Interviewer: What surface of the target does the binder cover?

Designer: The target is an Enterococcus protein containing the C-terminal domain of SseB, the enhanced serine sensitivity protein. Our antibody Fv covers a helix and the sheet beside it, with heavy CDR3 running along an exposed strand. All structures and binding outcomes here are computed, not measured.

Interviewer: The target sequence is MSIGIPREYPEFFVDKCKKIFKKETKINKAFLLQMVRKNLQKSYLLVIDSKDEDQILPYVSISNKVQKYLGKEDILDIISLNSDFGRNVTKEYNPFYEK

The starting Fv is VH: QVQLVQSGAEVKKPGSSVKVSCKASGGSIEDYAISWVRQAPGQGLEWMGWIFLLYGMTNYAQKFQGRVIITADESSNTAYMELNSLKSEDTAVYYCAKGMGRTKVSVVGLNTGILDIWGQGTMVTVSS VL: DIVLTQTPLSLPVSLGDQASISCRSSQSLQNSDGENFLHWYLQKPGQSPKLLIYKASERYSGVPDRFSGSGSGTDFTLKISRVEAEDLGVYFCSQVVRKARITFGAGTKLELK

Structure prediction before any mutation:
Amino acid sequence: MSIGIPREYPEFFVDKCKKIFKKETKINKAFLLQMVRKNLQKSYLLVIDSKDEDQILPYVSISNKVQKYLGKEDILDIISLNSDFGRNVTKEYNPFYEK
Amino acid sequence: QVQLVQSGAEVKKPGSSVKVSCKASGGSIEDYAISWVRQAPGQGLEWMGWIFLLYGMTNYAQKFQGRVIITADESSNTAYMELNSLKSEDTAVYYCAKGMGRTKVSVVGLNTGILDIWGQGTMVTVSS
Amino acid sequence: DIVLTQTPLSLPVSLGDQASISCRSSQSLQNSDGENFLHWYLQKPGQSPKLLIYKASERYSGVPDRFSGSGSGTDFTLKISRVEAEDLGVYFCSQVVRKARITFGAGTKLELK
Repeated sequence: MSIGIPREYPEFFVDKCKKIFKKETKINKAFLLQMVRKNLQKSYLLVIDSKDEDQILPYVSISNKVQKYLGKEDILDIISLNSDFGRNVTKEYNPFYEK
Repeated sequence: QVQLVQSGAEVKKPGSSVKVSCKASGGSIEDYAISWVRQAPGQGLEWMGWIFLLYGMTNYAQKFQGRVIITADESSNTAYMELNSLKSEDTAVYYCAKGMGRTKVSVVGLNTGILDIWGQGTMVTVSS
Repeated sequence: DIVLTQTPLSLPVSLGDQASISCRSSQSLQNSDGENFLHWYLQKPGQSPKLLIYKASERYSGVPDRFSGSGSGTDFTLKISRVEAEDLGVYFCSQVVRKARITFGAGTKLELK
């Protein structure tokens, strides 16, 4: 399994996410990564830093808003930056969104 | 169809440890979270933690932090729960359960907390 | 952690009765889109729990339509329109909206009078 910046960066999706996040006062920053499994299955990882990192419901609301901007075959997982995994996979990358 | 089959009943002494296994069939254990939930005799359900192997993520209930270790092995398609420093109060049936699978857009931690398939349970008795 | 309070703790019924079980949450389980993240399980005697209702009102696969869930925010109800013998057991509500940690209500035992 490998995780990094998407080789084919989804510019349209990211641009829509930026607009959504500007309206969300609780979102501090966001990262977009891509996970590629050994079987070559791909999924996007949206790693979000939020003011209230303990609440999961705002992440659900974000998922509902961004879903329509994904391609038909795209899969997306939303992960809190306030997690060991979220911190580790984002260490060497820049956020695409920062308030 | 996913099925979860747990290891057999155990009798343990106070101060010892137990490791319960949960073997999945009908799907890869990597693709969903596995929670561990226990039930003391005559009592309600108590969530202990989950593992989502795909992300190498674990999450533990605060009560069990430092005493429980949840692991999983993709090659054997098996999850494990180890509970250390056993006390008589740890006598319970221990269940593994899988979270609902990933959708097109998933929030890690939400669908993983809706437990749709449960193992048969493993009785652990702690007595001197 | 979010506390779920179930009432009643014991509900004696006759077969064919309507039954109603309440779950109250210490915090709202509703998101900004109006979705409610409260789940219901049934544990029949000697069996593992099984999922009945998720997201307050969605019946899980294979669950009879005599089971219905409703409510929003902090107050939720599970109804059984006509209790059958196979419905007897303990009902638990559950949530996972804070810290990705699952909590359960204490349970409601549905039993014959």

How do we name residues?

Designer: Numbering is sequential along each chain. Binder residues are marked heavy or light, and unmarked ones are the target's.

Interviewer: What does heavy V105I + light N31T do?

Designer: Heavy V105 nestles among S63, Q67, L76 and I78, and light N31 lies against L57. The mutant ranks lower than the start. The isoleucine also reaches L70 and the threonine V60, so the contacts don't explain the loss.

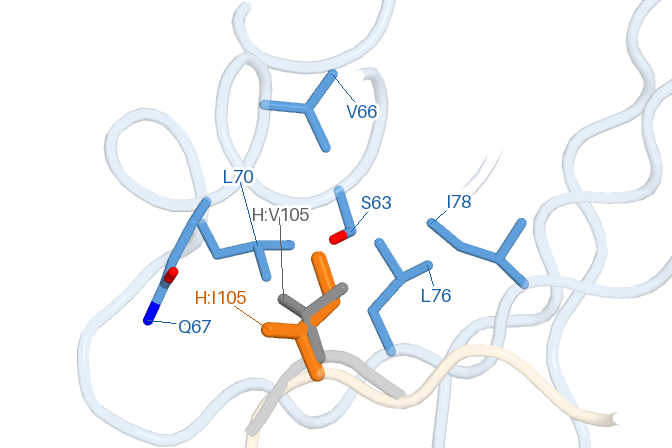
Heavy V105I near Q67, L70 and L76, with the old side chain gray, the new one orange and the target blue. The close-ups each come from a single predicted structure, whose polar contacts are dashed; only those that persist from model to model count as bonds in the text.

Interviewer: And heavy D31Q + light V96F?

Designer: Heavy D31 forms a salt bridge with R37, while light V96 grazes I56. The predicted effect is negative. Neutral glutamine cannot keep that bridge, heavy E30 loses its own, and the phenylalanine adds little. The missing charge pairing is a plausible cause.

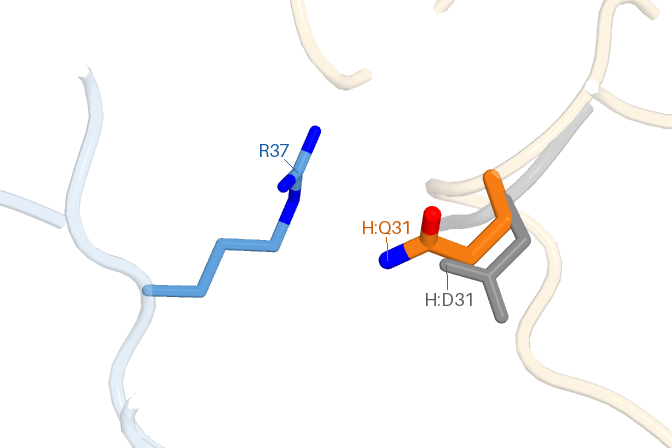
Heavy D31Q beside R37.

Interviewer: What about heavy L54I + heavy V105Y?

Designer: Heavy L54 rests on M35 and R37, and heavy V105 sits between helix and strand. This mutant is inferior by the score. The isoleucine trades M35 for M1. The tyrosine hydrogen-bonds to the Q67 backbone but gives up S63 and I78, perhaps being too large for the niche.

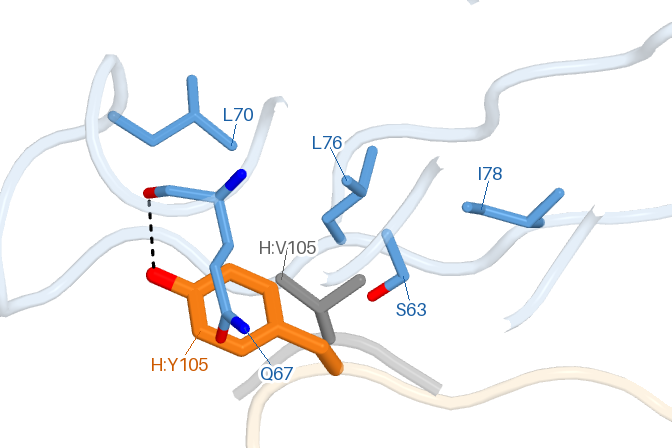
Heavy V105Y among S63, Q67, L76 and I78.

Interviewer: How does heavy L54W + light N31V fare?

Designer: These replace the leucine on M35 and R37 and the asparagine on L57. The mutant is predicted to bind far worse. Tryptophan adds a hydrogen bond to D77 and valine reaches V60, but light S32 and light D33 lose their hydrogen bonds to the helix. Either substitution may unsettle the fit.

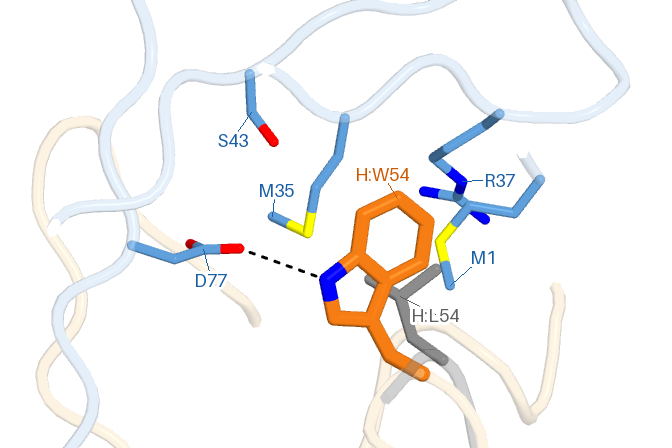
Heavy L54W near M35, R37 and D77.

Interviewer: Take heavy L110E + light V96I.

Designer: Heavy L110 covers I56 and V60, with light V96 at the fringe of I56. The pair ranks higher and becomes the working design. Glutamate keeps only V60, and isoleucine still just brushes I56. The contacts offer no explanation for the gain.

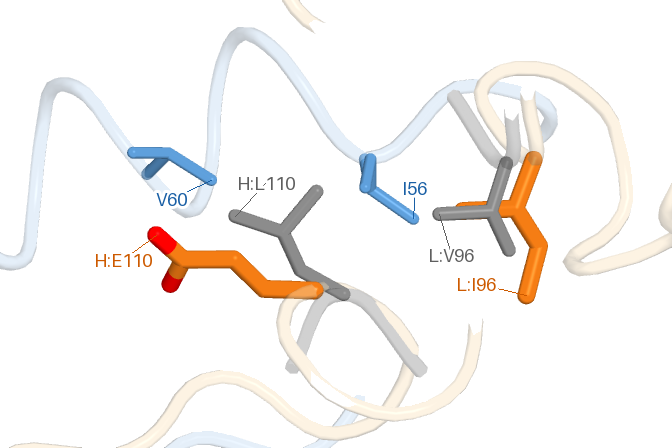
Heavy L110E and light V96I near I56 and V60.

Interviewer: What follows from light S32G + light D33L?

Designer: Light S32 hydrogen-bonds to S61, and light D33 to N64. The predicted effect is strongly negative. Glycine makes no lasting contact, and leucine merely leans on N64. This polar stretch of helix probably needs hydrogen-bonding partners.

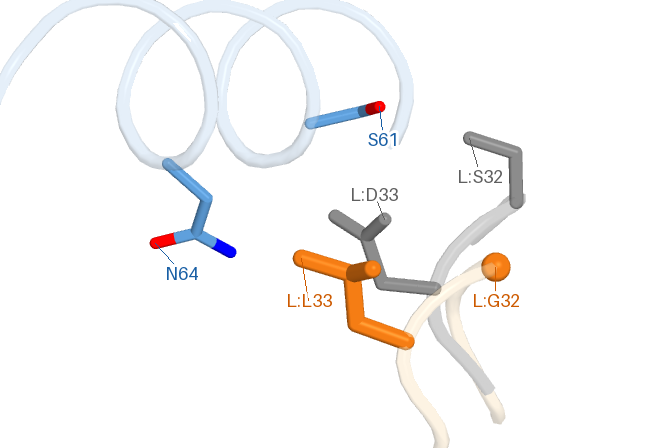
Light S32G and light D33L beside S61 and N64.

Interviewer: And heavy D31Y + heavy V105Y?

Designer: The aspartate pairs with R37, and the valine now touches S63, Q67 and L76. The mutant ranks below the working design. Heavy Y31 lies against R37, but neither it nor heavy E30 forms a salt bridge, and heavy Y105 misses S63. Both losses echo earlier mutants, and either could matter.

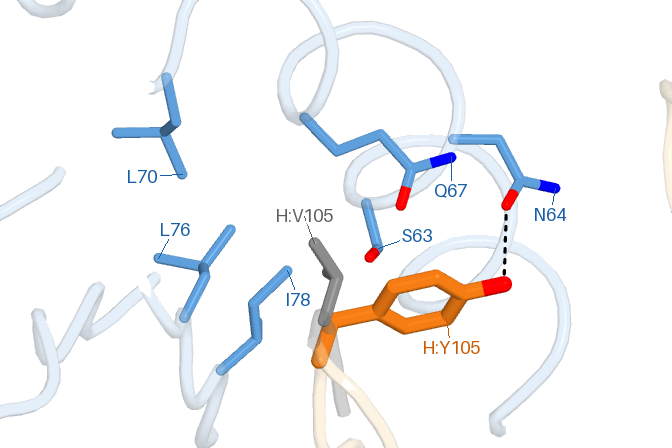
Heavy V105Y near S63, Q67 and L76.

Interviewer: What of light S32L + light D33L?

Designer: Again these replace the partners of S61 and N64. Predicted binding is much worse. The leucines skim S61 and rest on N64 without hydrogen bonds, suggesting that hydrophobic bulk is no replacement for polarity here.

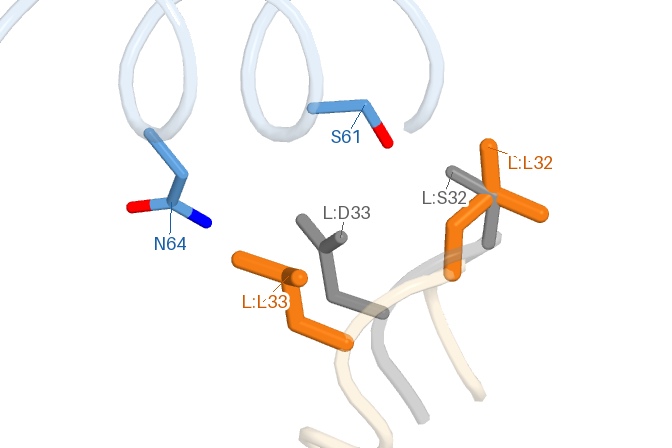
Light S32L and light D33L beside S61 and N64.

Interviewer: How about light Q30F + light R98Y?

Designer: Light Q30 hardly meets L57, while light R98 forms a salt bridge with D54. The ranking is essentially unchanged, so the working design stays. Phenylalanine remains peripheral, and tyrosine lies against D54, which may offset the lost bridge.

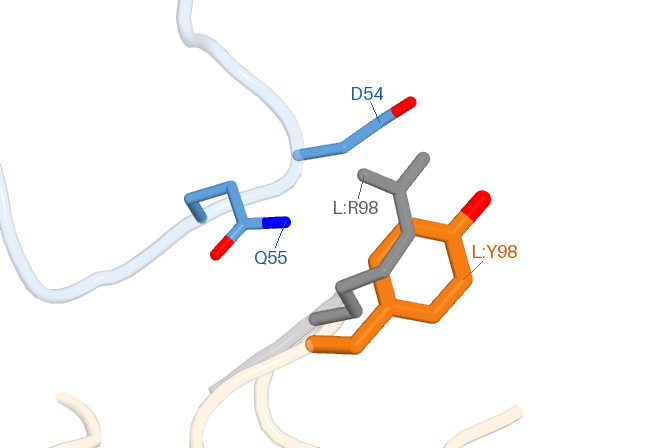
Light R98Y beside D54 and Q55.

Interviewer: What happens with heavy S106P + light S28G?

Designer: Heavy S106 pairs its backbone with those of L76 and I78, and light S28 grazes L57. The mutant is far inferior by the score. The strand pairing disappears, heavy K104 loses hydrogen bonds to G71 and K72, and the glycine has no stable contact. Proline is the likely cause, since it has no backbone NH to donate.

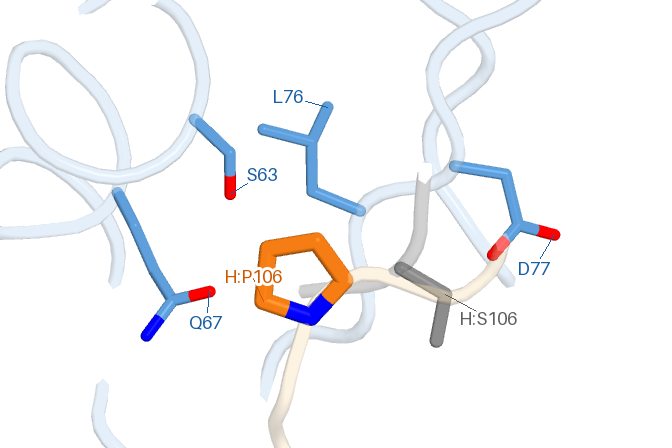
Heavy S106P near L76 and D77.

Interviewer: And light S32E + light I96A?

Designer: The serine hydrogen-bonds to S61, and the isoleucine brushes I56. This mutant is predicted to bind better, and both substitutions carry forward. Glutamate lies against S61 and forms a salt bridge with K65, which plausibly outweighs repulsion from nearby E24. Alanine stays marginal, though its share cannot be separated.

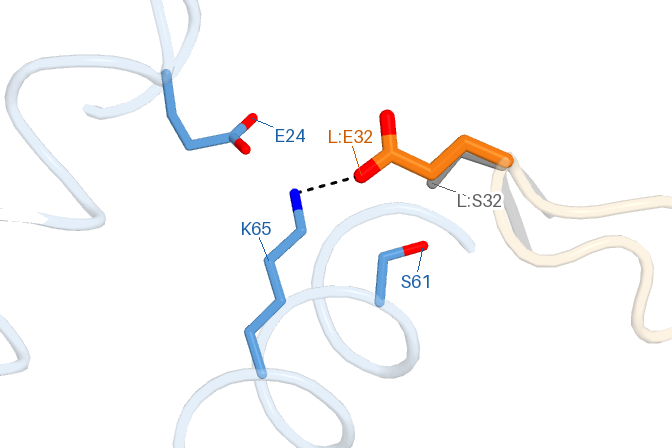
Light S32E among E24, S61 and K65.

Interviewer: What does heavy E110Y + light R98Y give?

Designer: Heavy E110 touches V60, and light R98 pairs with D54. The predicted effect is negative. Each tyrosine keeps its neighbor, but the salt bridge goes and light V97 leaves Q55. Light R98Y was tolerated in another pairing, so suspicion leans toward heavy E110Y.

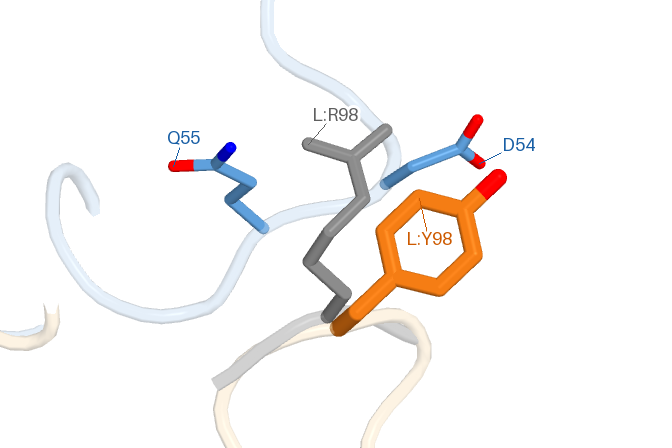
Light R98Y next to D54 and Q55.

Interviewer: Consider heavy S106R + light K99F.

Designer: Heavy S106 makes the strand pairing, and light K99 touches D54 and hydrogen-bonds to it backbone to backbone. The mutant is superior by the score and becomes the working design. Arginine preserves the pairing and adds a salt bridge to D77. Phenylalanine gives up the backbone bond but spreads across D54, Q55, I56, Y59 and S80. Either the added charge pair or the broader packing could account for the gain.

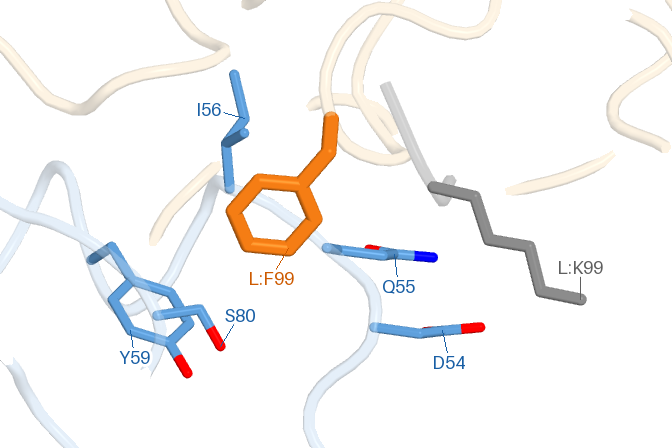
Light K99F among D54, Q55, I56, Y59 and S80, with the old binder laid onto the new pose.

Interviewer: What about heavy G109N + light A96I?

Designer: Both small residues sit at the margin of I56. The mutant ranks far lower. Asparagine gains nothing and isoleucine presses on I56, while light F99 loses Q55 and I56 and light R98 loses its salt bridge. Crowding may displace light CDR3.

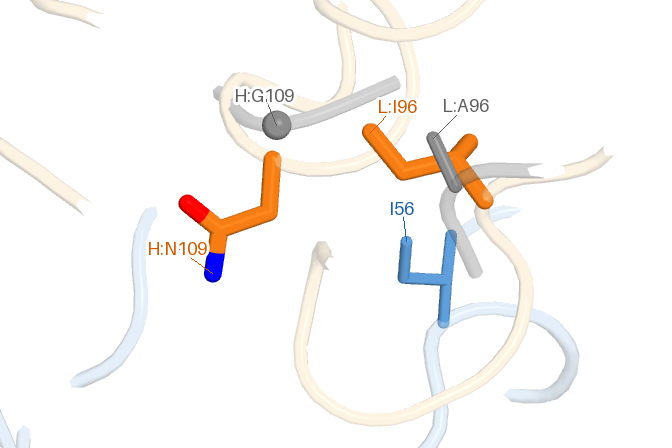
Heavy G109N and light A96I around I56.

Interviewer: And heavy L54I + light F99L?

Designer: Heavy L54 lies on M35 and R37, and light F99 spans the patch from D54 to S80. It is predicted to bind worse. Isoleucine keeps those neighbors and adds M1. Leucine regains the backbone bond but touches only D54, suggesting that the ring's reach matters.

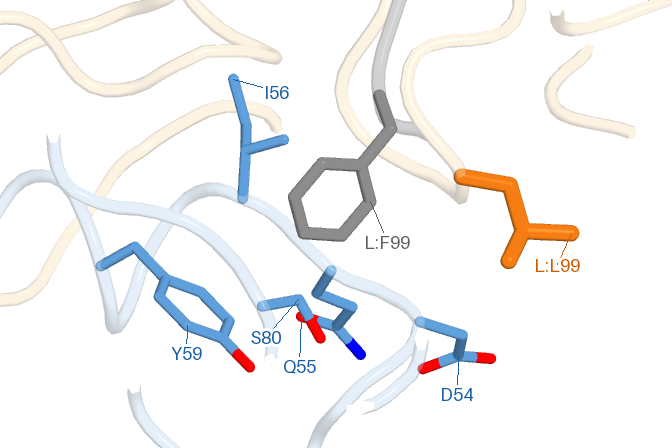
Light F99L near D54, I56, Y59 and S80.

Interviewer: How does heavy T112P + light A96I compare?

Designer: Heavy T112 has no lasting target contact, and light A96 skims I56. The predicted effect is neutral, and neither is adopted. Proline stays clear of the target and isoleucine only grazes I56, so both positions seem tolerant.

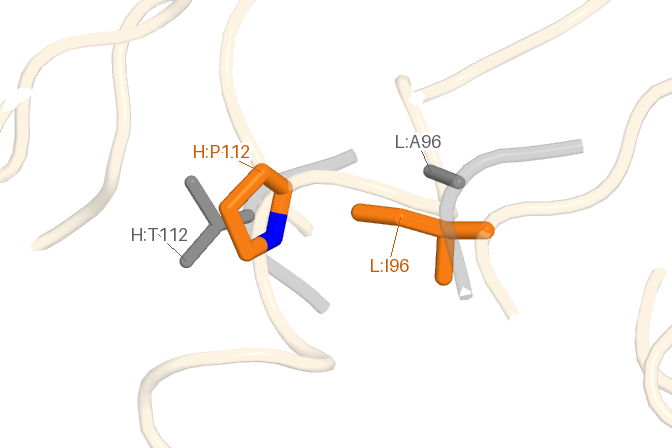
Heavy T112P and light A96I, with no target residue close enough to draw.

Interviewer: And heavy G109N + heavy T112P?

Designer: The glycine borders I56, and the threonine is off the interface. This mutant ranks lower. Neither new residue adds contact, and light F37 loses I56. Heavy G109N features in both unfavorable pairings, whose other substitutions are neutral together, so it is the likely liability. The loop may need glycine's flexibility or small size.

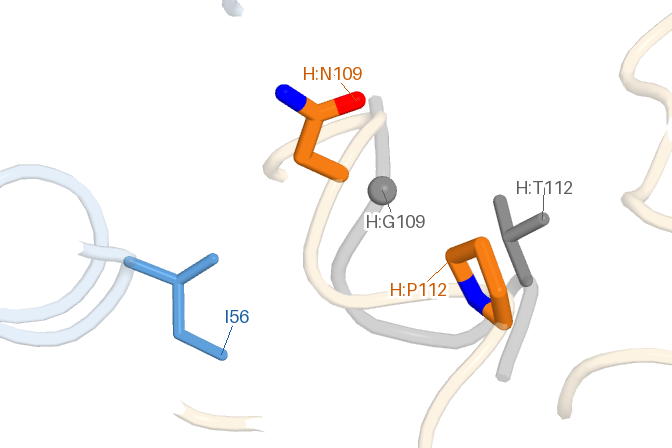
Heavy G109N and heavy T112P, shown with I56.

Interviewer: What does heavy D31E + light R98V do?

Designer: The old residues form salt bridges with R37 and D54, respectively. The result is inferior by the score. Glutamate keeps its bridge, but heavy E30 loses its own, and heavy R102 and heavy R106 end up near the like-charged R37. Valine scarcely reaches D54. Disturbed charge pairing at either site could be responsible.

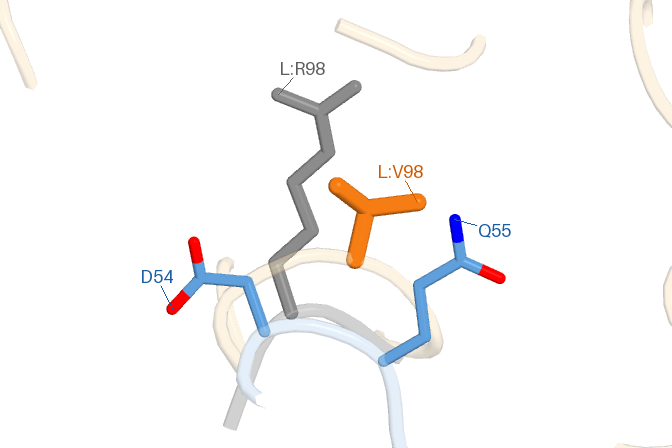
Light R98V beside D54 and Q55.

Interviewer: Which design is best overall?

Designer: The one carrying heavy S106R + heavy L110E + light S32E + light V96A + light K99F. It ranks far above the start, and its predicted interface is confident.

Its sequence is VH: QVQLVQSGAEVKKPGSSVKVSCKASGGSIEDYAISWVRQAPGQGLEWMGWIFLLYGMTNYAQKFQGRVIITADESSNTAYMELNSLKSEDTAVYYCAKGMGRTKVRVVGENTGILDIWGQGTMVTVSS VL: DIVLTQTPLSLPVSLGDQASISCRSSQSLQNEDGENFLHWYLQKPGQSPKLLIYKASERYSGVPDRFSGSGSGTDFTLKISRVEAEDLGVYFCSQAVRFARITFGAGTKLELK

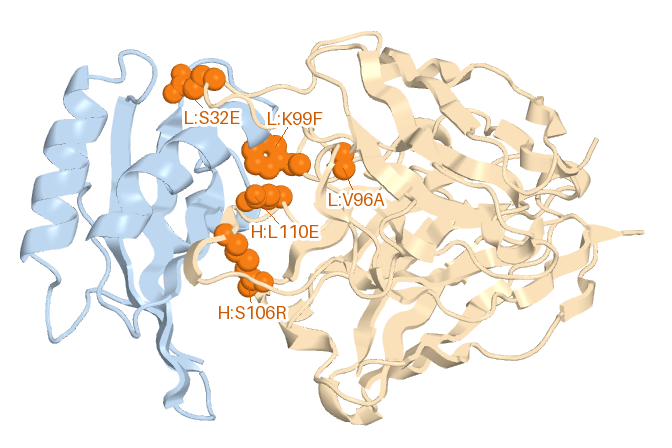
The final complex, with the target pale blue, the binder pale orange and side chains that differ from the start as orange spheres.

Interviewer: So what does this target want from a binder?

Designer: The predictions favor a heavy CDR3 that pairs its backbone with L76 and I78, with compact heavy V105 beside the helix and glycine at heavy 109. They favor complementary charges: heavy E30 and heavy D31 at R37, heavy R102 and heavy R106 at D77, and light E32 at K65. Light D33 supplies hydrogen bonds to S61 and N64, while light R98 pairs with D54 but seems more replaceable.

For packing, they favor an aromatic ring at light 99 against I56 and Y59, and leucine at heavy 54 on M35. Heavy Y55, heavy V107 and light F37 also cover hydrophobic surface, though no mutant tests them. Glutamate at heavy 110 is retained without a clear structural reason.

Because substitutions come in pairs, individual effects remain inferences. Still, the predictions argue against proline in the paired strand, larger side chains at heavy 54, 105 or 109, neutralizing heavy D31, and stripping polarity from light 32 and 33.